# Mutations in a minibinder against a DsrE family protein

The target is a DsrE family protein from Thermodesulfobium.

Target sequence: MSEKLVVTVTAGPDDPEKATFAFIMANTALIMEMDVTMIFQSNGIYNVTKGTYEHIKAVDHESIKEHVENFIENGGKLLACIPACISKEIPKDQLIDGVQMIKAGRALKEMMEADLVLNY

Starting binder sequence: SNKTAQKVAEEYKDEIFNELKKRFKGVFPKESDKQLEGISQRILNMLFKNAKERGEDQGAKTLEEYRAIVRKKARFTFSLL

In silico complex, binder last:
């Protein structure tokens, strides 16, 4: 049985370095053969929004788009909280392919099933 | 192509495997040599599968195009370990 990591991400364009470190930990966990789910809330939703995630970049790091592409390739799961999508007026077709929109009950269930939860 | 991606994988497999094993030893210092070889081989296989798929998605045709993809993915993976 693989161990499960959940990473919640509230940082986005407002804090590119924090958002980047969330992906660094998530991608490292995948390489260590954990099951990894990322949950995007608040400004974190922009990390999975077409036309936006290409431009979130911390100094000396790859863009969030590059980190996301690696995460998807390595079998990571991307979940986006519906309230953030509504408040930021981001419809499903503006989210990158493969993102599932969820409510709080699902987010809490994912965290309760995890062996480790990290918050950014 | 599949044949081109396979040729590049054969070209890089020993170098990338050995580096993965070295880095996994740093992360998992108490794991047996057999366990470290196991995870190293599984991650190597995933790296080459992802490189082949990325190359197909980008329309890569040449050995050098596939070499660039493999080198970039290796650098990313090593940076995490």
């Amino acid at each position: 049985m693989s161990e499960k990591l959940v990473v919640t991400v509230t940082a986005g364009p407002d804090d590119p370095e924090k958002a980047t470190f969330a992906f660094i930990m998530a991608n490292t966990a995948l390489i260590m053969e954990m099951d990894v789910t990322m949950i995007f809330q608040s400004n974190g939703i922009y990390n999975v929004t077409k036309g936006t995630y290409e431009h979130i970049k911390a100094v000396d790091h790859e863009s969030i788009k590059e980190h996301v592409e690696n995460f998807i390739e390595n079998g990571g799961k991307l979940l986006a909280c519906i309230p953030a999508c509504i408040s930021k007026e981001i419809p499903k077709d503006q989210l990158i392919d493969g993102v599932q929109m969820i409510k709080a009950g699902r987010a809490l269930k994912e965290m309760m099933e995890a062996d480790l939860v990290l918050n950014y | 192509s599949n044949k081109t991606a396979q040729k590049v994988a054969e070209e890089y497999k020993d170098e990338i495997f050995n580096e993965l094993k070295k880095r996994f030893k740093g992360v998992f210092p108490k794991e047996s040599d057999k366990q470290l070889e196991g995870i190293s081989q599984r991650i190597l296989n995933m790296l080459f599968k992802n490189a082949k798929e990325r190359g197909e998605d980008q329309g890569a045709k040449t050995l050098e195009e596939y070499r660039a993809i493999v080198r970039k993915k290796a650098r990313f993976t090593f940076s995490l370990l």

Every structure and every effect on binding described here comes from computation rather than experiment.

## Round 1: K73A

K73A, in the binder's third helix, is predicted to be damaging. In the starting design, binder K73 forms a salt bridge with target E73. Alanine has neither the charge nor the reach to maintain it, which plausibly explains the loss, although the variant cannot be placed reliably on the target. The starting design remains the current lead.

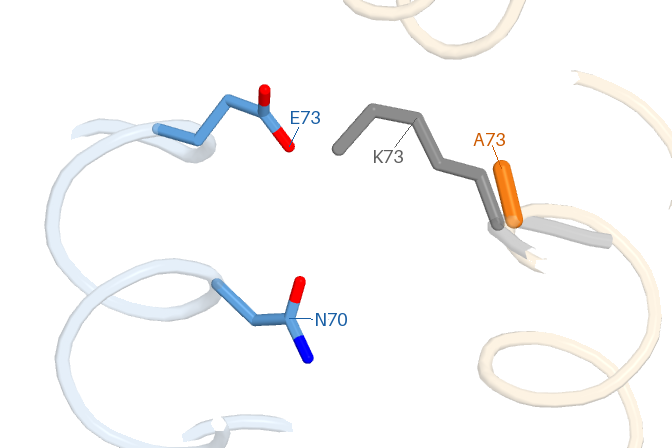
Binder mutation K73A near target N70 and E73, with the old side chain in gray, the new one in orange and target residues in blue. Throughout, dashed lines are the polar contacts of just the one model drawn; the text goes by what most predictions agree on, which may be fewer bonds.

## Round 2: F76Q

With F76Q, also in the third helix, the modelled interface deteriorates sharply. Binder F76 rests against target N27, H67 and N70. These neighbours are polar, but their amide and imidazole groups offer flat surfaces to an aromatic ring. The glutamine variant has no dependable binding geometry, so lost ring packing is an inferred cause. F76 stays.

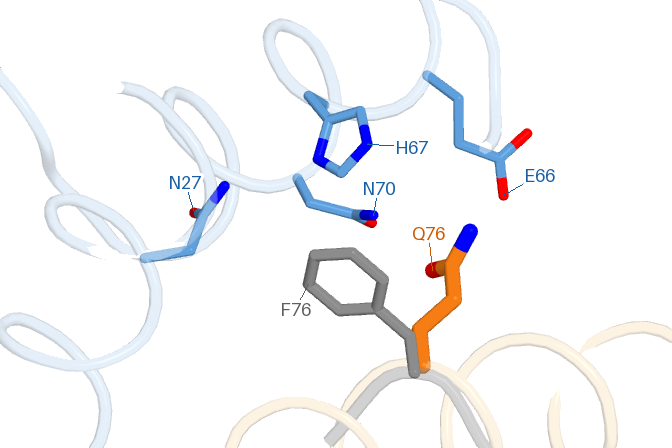
F76Q laid onto the earlier design's pose, with target N27, E66, H67 and N70.

## Round 3: I39Y

I39Y, in the second helix, is expected to reduce affinity greatly. Binder I39 lies against the side chain of target E33. A broad, rigid ring may be hard to accommodate in its place, but the modelled complex is too uncertain to show a specific clash. The mutation is dropped.

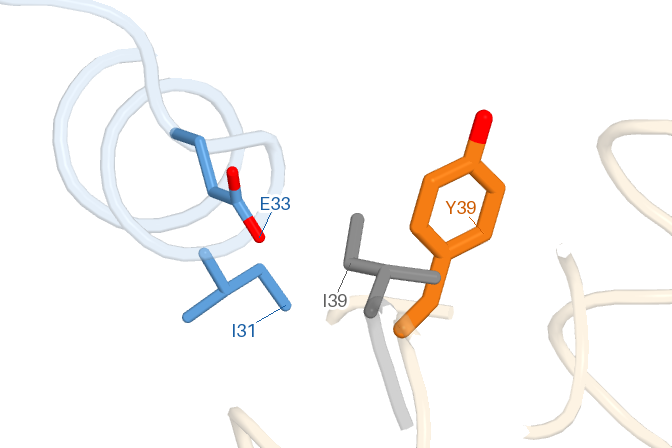
I39Y beside target I31 and E33.

## Round 4: L81I

L81I, at the binder's C-terminus just beyond the third helix, is predicted to be tolerated, with no appreciable change. Leucine and isoleucine both contact target I31, so this hydrophobic pairing seems insensitive to where the side chain branches. The current lead keeps L81.

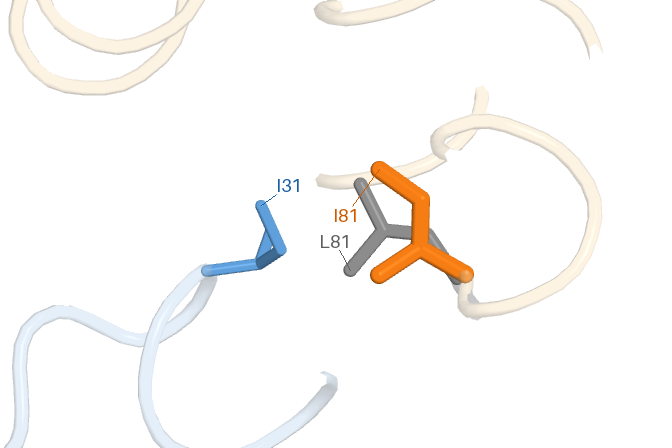
L81I next to target I31.

## Round 5: T77F

T77F, in the third helix, leaves predicted affinity about the same. Binder T77 only grazes target I31, whereas phenylalanine settles against both I31 and N74. Elsewhere, binder R54 loses its salt bridge to target E69. The added packing and the lost charge pair may offset each other, and the mutation is not carried forward.

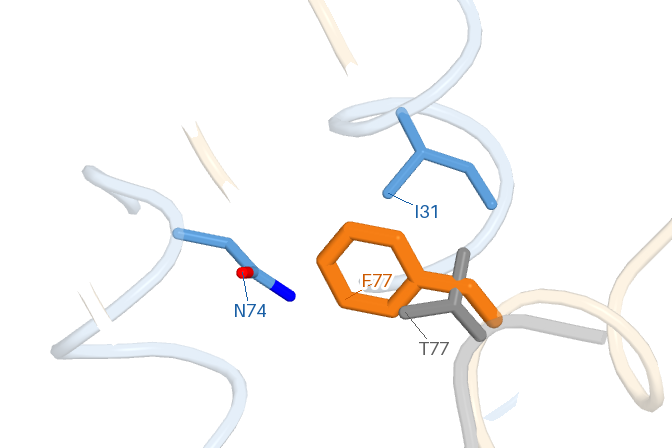
T77F with target I31 and N74.

## Round 6: V27M

The modelled interface deteriorates with V27M, in the first helix. Binder V27 makes a hydrophobic contact with target M32. Methionine is also nonpolar, but it is longer and more flexible and may fit less neatly. No trustworthy pose is available to check this, and V27 is retained.

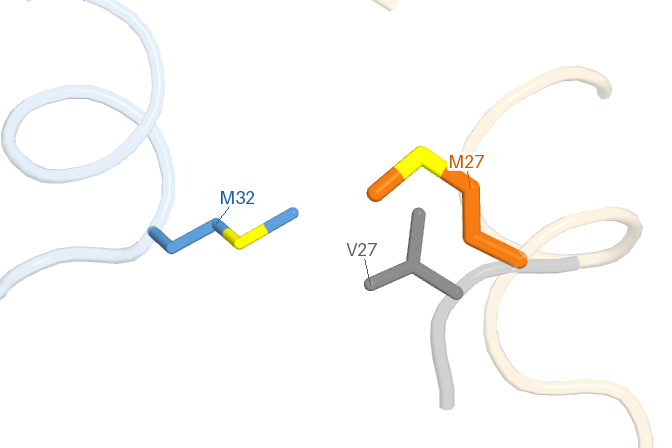
V27M alongside target M32.

## Round 7: L80N

L80N, at the end of the third helix, is expected to reduce affinity. Binder L80 covers a patch formed by target N27, T28 and I31. Asparagine has a similar branched outline but a polar tip, so it probably replaces that nonpolar packing poorly. Its own contacts are unresolved, and the current lead is unchanged.

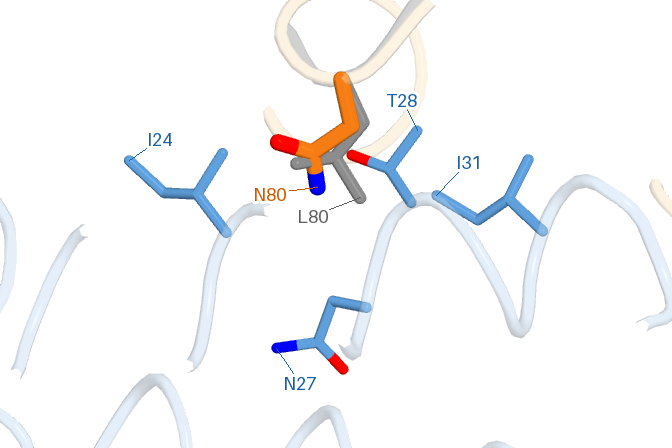
L80N with target I24, N27, T28 and I31.

## Round 8: N50R

N50R, in the second helix, is predicted to be severely damaging. Binder N50 sits against target E73 and hydrogen bonds to target N74. Arginine could in principle pair with the glutamate, yet the variant finds no convincing placement. The likely requirement here is a short polar side chain, for which positive charge is no substitute. N50 is kept.

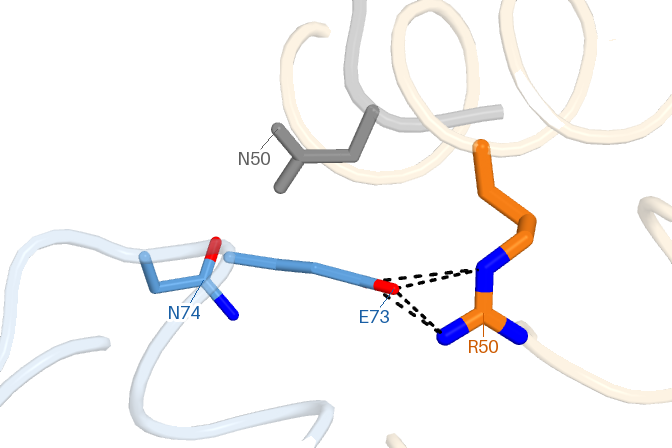
N50R near target E73 and N74.

## Round 9: F24V

F24V, in the first helix, is expected to reduce affinity substantially. Binder F24 makes only marginal contact with target I31, so direct contacts do not explain a loss this large. The ring may instead support the binder's own helical packing, though the variant's binding mode is too uncertain to tell. The mutation is set aside.

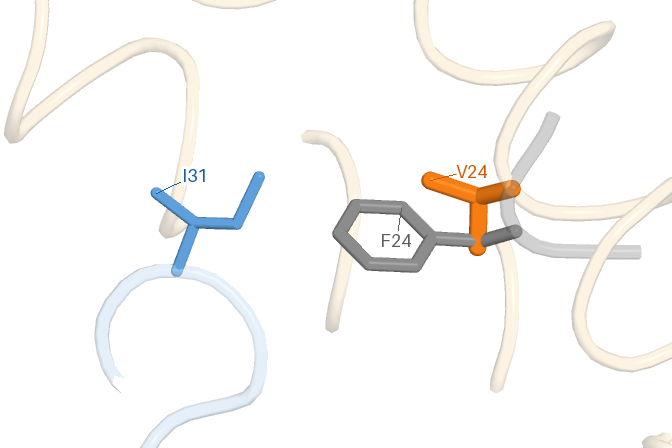
F24V beside target I31.

## Round 10: I39L

With I39L, in the second helix, the modelled interface holds steady. Leucine leans on target E33 just as isoleucine does. Either aliphatic shape apparently fits, although neither can interact with the glutamate's charge. The current lead continues with I39.

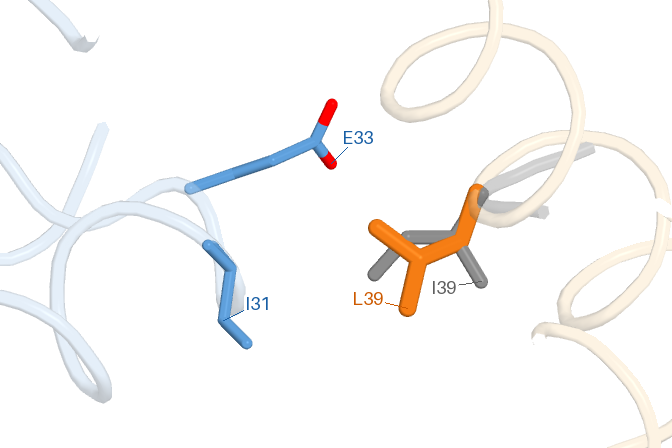
I39L with target I31 and E33.

## Round 11: N50Q

N50Q, in the second helix, is predicted to be damaging. Glutamine preserves the amide chemistry of binder N50, which hydrogen bonds to target N74, but adds a methylene group. Where the new amide lands cannot be established. Together with the larger loss for arginine, the result suggests that this position is sensitive to side-chain length. Asparagine stays.

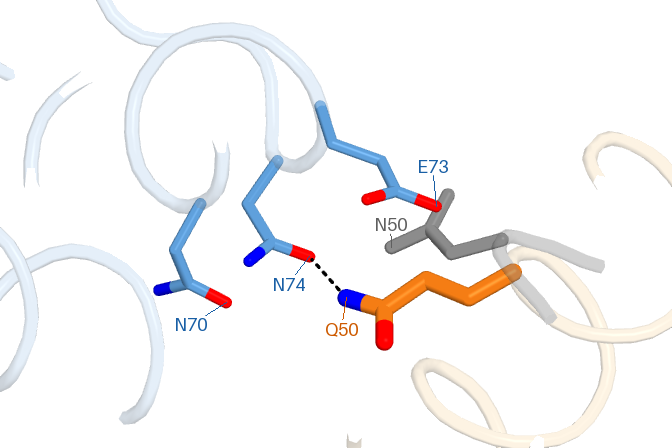
N50Q near target N70, E73 and N74.

## Round 12: F76I

F76I, in the third helix, makes the modelled interface deteriorate severely. It removes the ring that meets target N27, H67 and N70, and no well-defined complex results. Since polar glutamine and nonpolar isoleucine both fare badly, the size and flat face of phenylalanine probably matter more than hydrophobicity alone. F76 is retained.

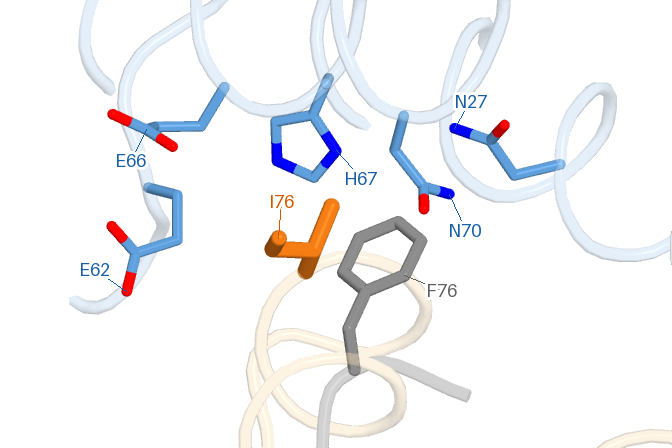
F76I with target N27, E62, E66, H67 and N70.

## Round 13: F24I

F24I, in the first helix, is predicted to be strongly damaging. Isoleucine is larger than valine, but it too leaves the binder without a reliable position on the target. The faint contact between binder F24 and target I31 again offers little explanation, and a structural role for the ring would fit both results. The current lead keeps F24.

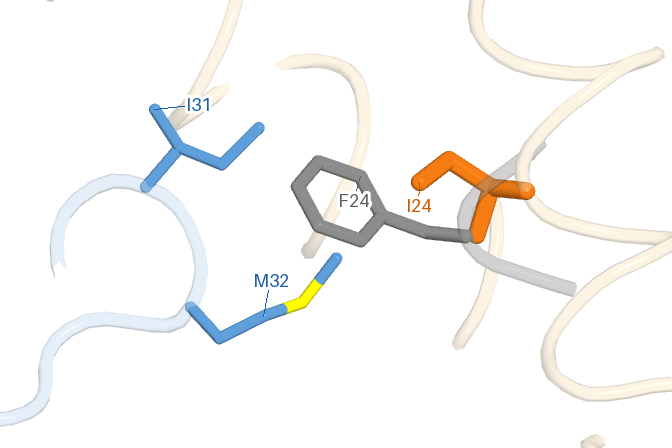
F24I near target I31 and M32.

## Round 14: R42K

R42K, in the second helix, is expected to reduce affinity sharply. Binder R42 forms a salt bridge with target E33, and lysine conserves the positive charge. Arginine's longer reach and its planar guanidinium group, well suited to a carboxylate, may be what counts, though the lysine's contacts cannot be assigned with confidence. R42 remains.

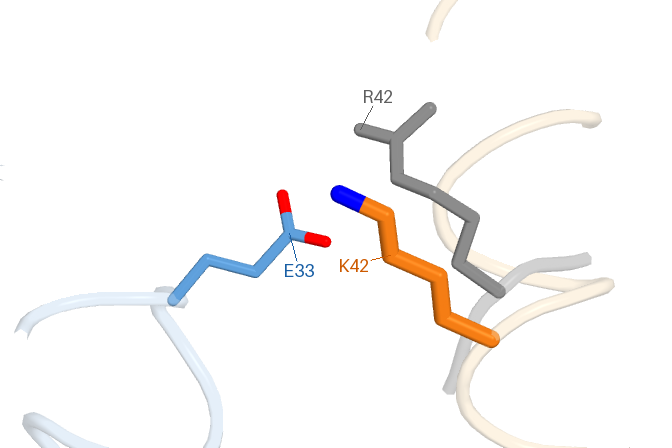
R42K superimposed on the earlier design's pose, with target E33.

## Round 15: D57R

D57R, in the second helix, is expected to enhance affinity greatly. Binder D57 has no persistent contact with the target, whereas R57 forms a salt bridge with target E73. Nearby contacts also rearrange. Binder R54 gives up its salt bridge to target E69 for one to E66, and binder R54 and K73 each gain a hydrogen bond to target N70.

Reversing a negative charge near this acidic target helix plausibly removes repulsion as well as adding attraction. The benefit may come from the whole polar network as much as from the new salt bridge. The D57R variant becomes the current lead.

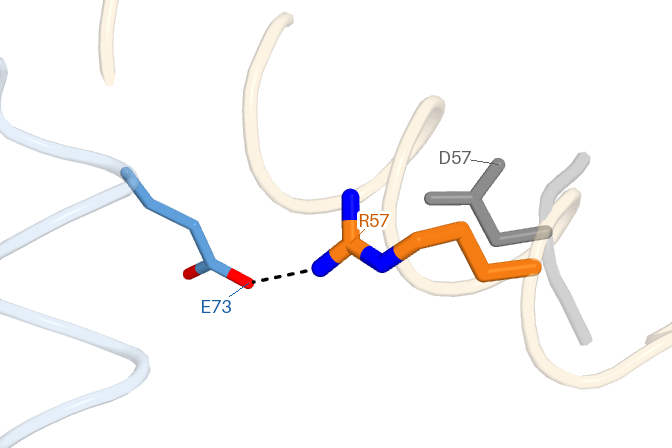
D57R with target E73.

## Round 16: I39R

I39R, added to D57R in the second helix, is predicted to be advantageous. Where isoleucine simply rests against target E33, arginine forms a salt bridge with it and hydrogen bonds to the backbone of target M32. Binder I43 also gains packing against E33. A flexible chain with a charged tip appears to make use of polar groups that isoleucine and leucine cannot engage. The current lead now carries I39R/D57R.

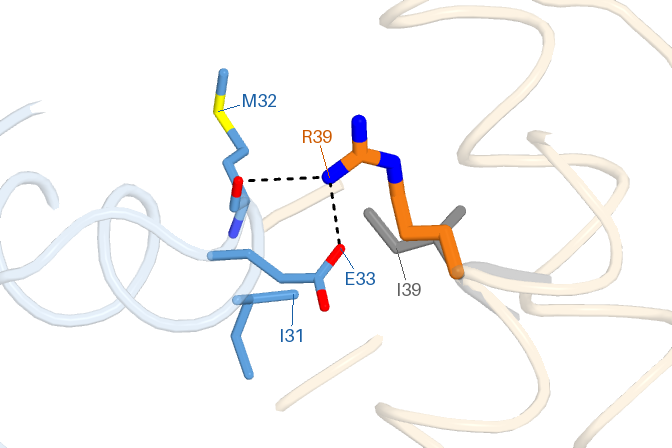
I39R beside target I31, M32 and E33.

## Round 17: R39Y

With R39Y at the same position, the modelled interface deteriorates greatly. The salt bridge to target E33 and the hydrogen bond to the M32 backbone disappear, and tyrosine only brushes E33. Binder V27 also loses its packing against target M32, binder I43 its packing against E33, and binder R54 its hydrogen bond to N70. These wider losses suggest that the ring disturbs how the binder sits, consistent with round 3. R39 is kept.

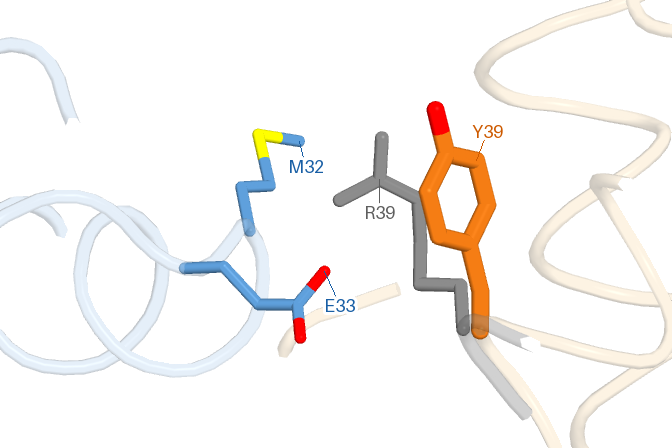
R39Y near target M32 and E33.

## Round 18: L80Q

L80Q, in the third helix, is expected to reduce affinity. In the current lead, binder L80 lies against target I24, N27 and T28. Glutamine hydrogen bonds to T28 and contacts T28 and I31, but no longer packs against I24 or N27. The new bond apparently does not repay the lost nonpolar packing, in line with the asparagine result. L80 stays.

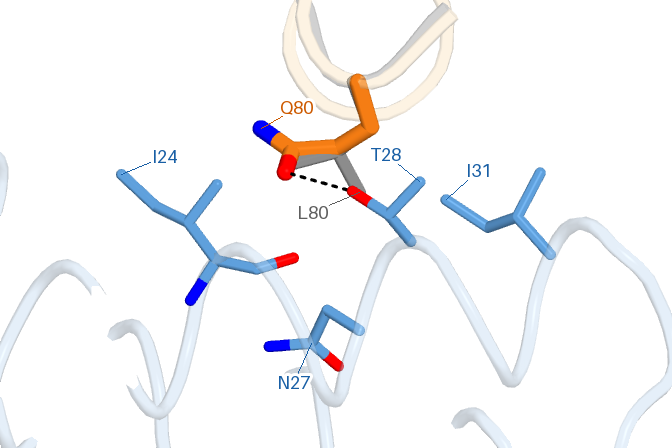
L80Q with target I24, N27, T28 and I31.

## Final design: I39R/D57R

The best design in the series carries I39R/D57R, and its predicted affinity is far better than that of the starting design. Its interface is modelled with confidence.

Final binder sequence: SNKTAQKVAEEYKDEIFNELKKRFKGVFPKESDKQLEGRSQRILNMLFKNAKERGERQGAKTLEEYRAIVRKKARFTFSLL

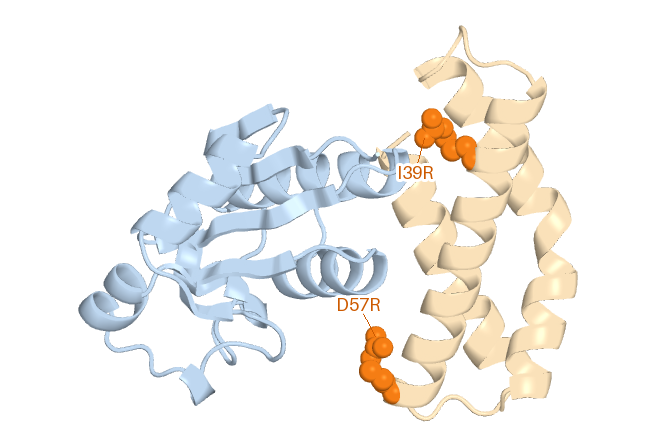
The whole final complex, with the target in pale blue, the binder in pale orange and the side chains of binder R39 and R57 as orange spheres.

## What this target wants from a binder

The predictions favor positive charge facing the target's acidic residues. Along the target helix bearing E66 and E73, binder R54 and K72 pair with E66, while binder R54, R57 and K73 pair with E73. At the target's E33 loop, arginine is the best residue tried at both binder positions 39 and 42. Placement matters, however: binder position 50 also touches target E73, yet favors a short asparagine that hydrogen bonds to N74 and the E73 backbone.

The models also favor closely fitted nonpolar packing. Binder position 76 prefers its aromatic ring against target N27, H67 and N70, and position 80 prefers leucine against I24, N27 and T28. Binder F24, I43, T77 and L81 gather around target I31, binder V27 and F28 cover M32, and binder M46 meets N74. Isoleucine at 81 and phenylalanine at 77 are each tolerated in the starting design, without predicted gain.

The changes to avoid in the binder, according to these predictions, are smaller nonaromatic residues at 24 or 76, tyrosine at 39, longer side chains at 27 or 50, amides at 80, lysine at 42 and alanine at 73. Even substitutions that conserve charge or functional group can be costly here, probably because reach and shape matter as well.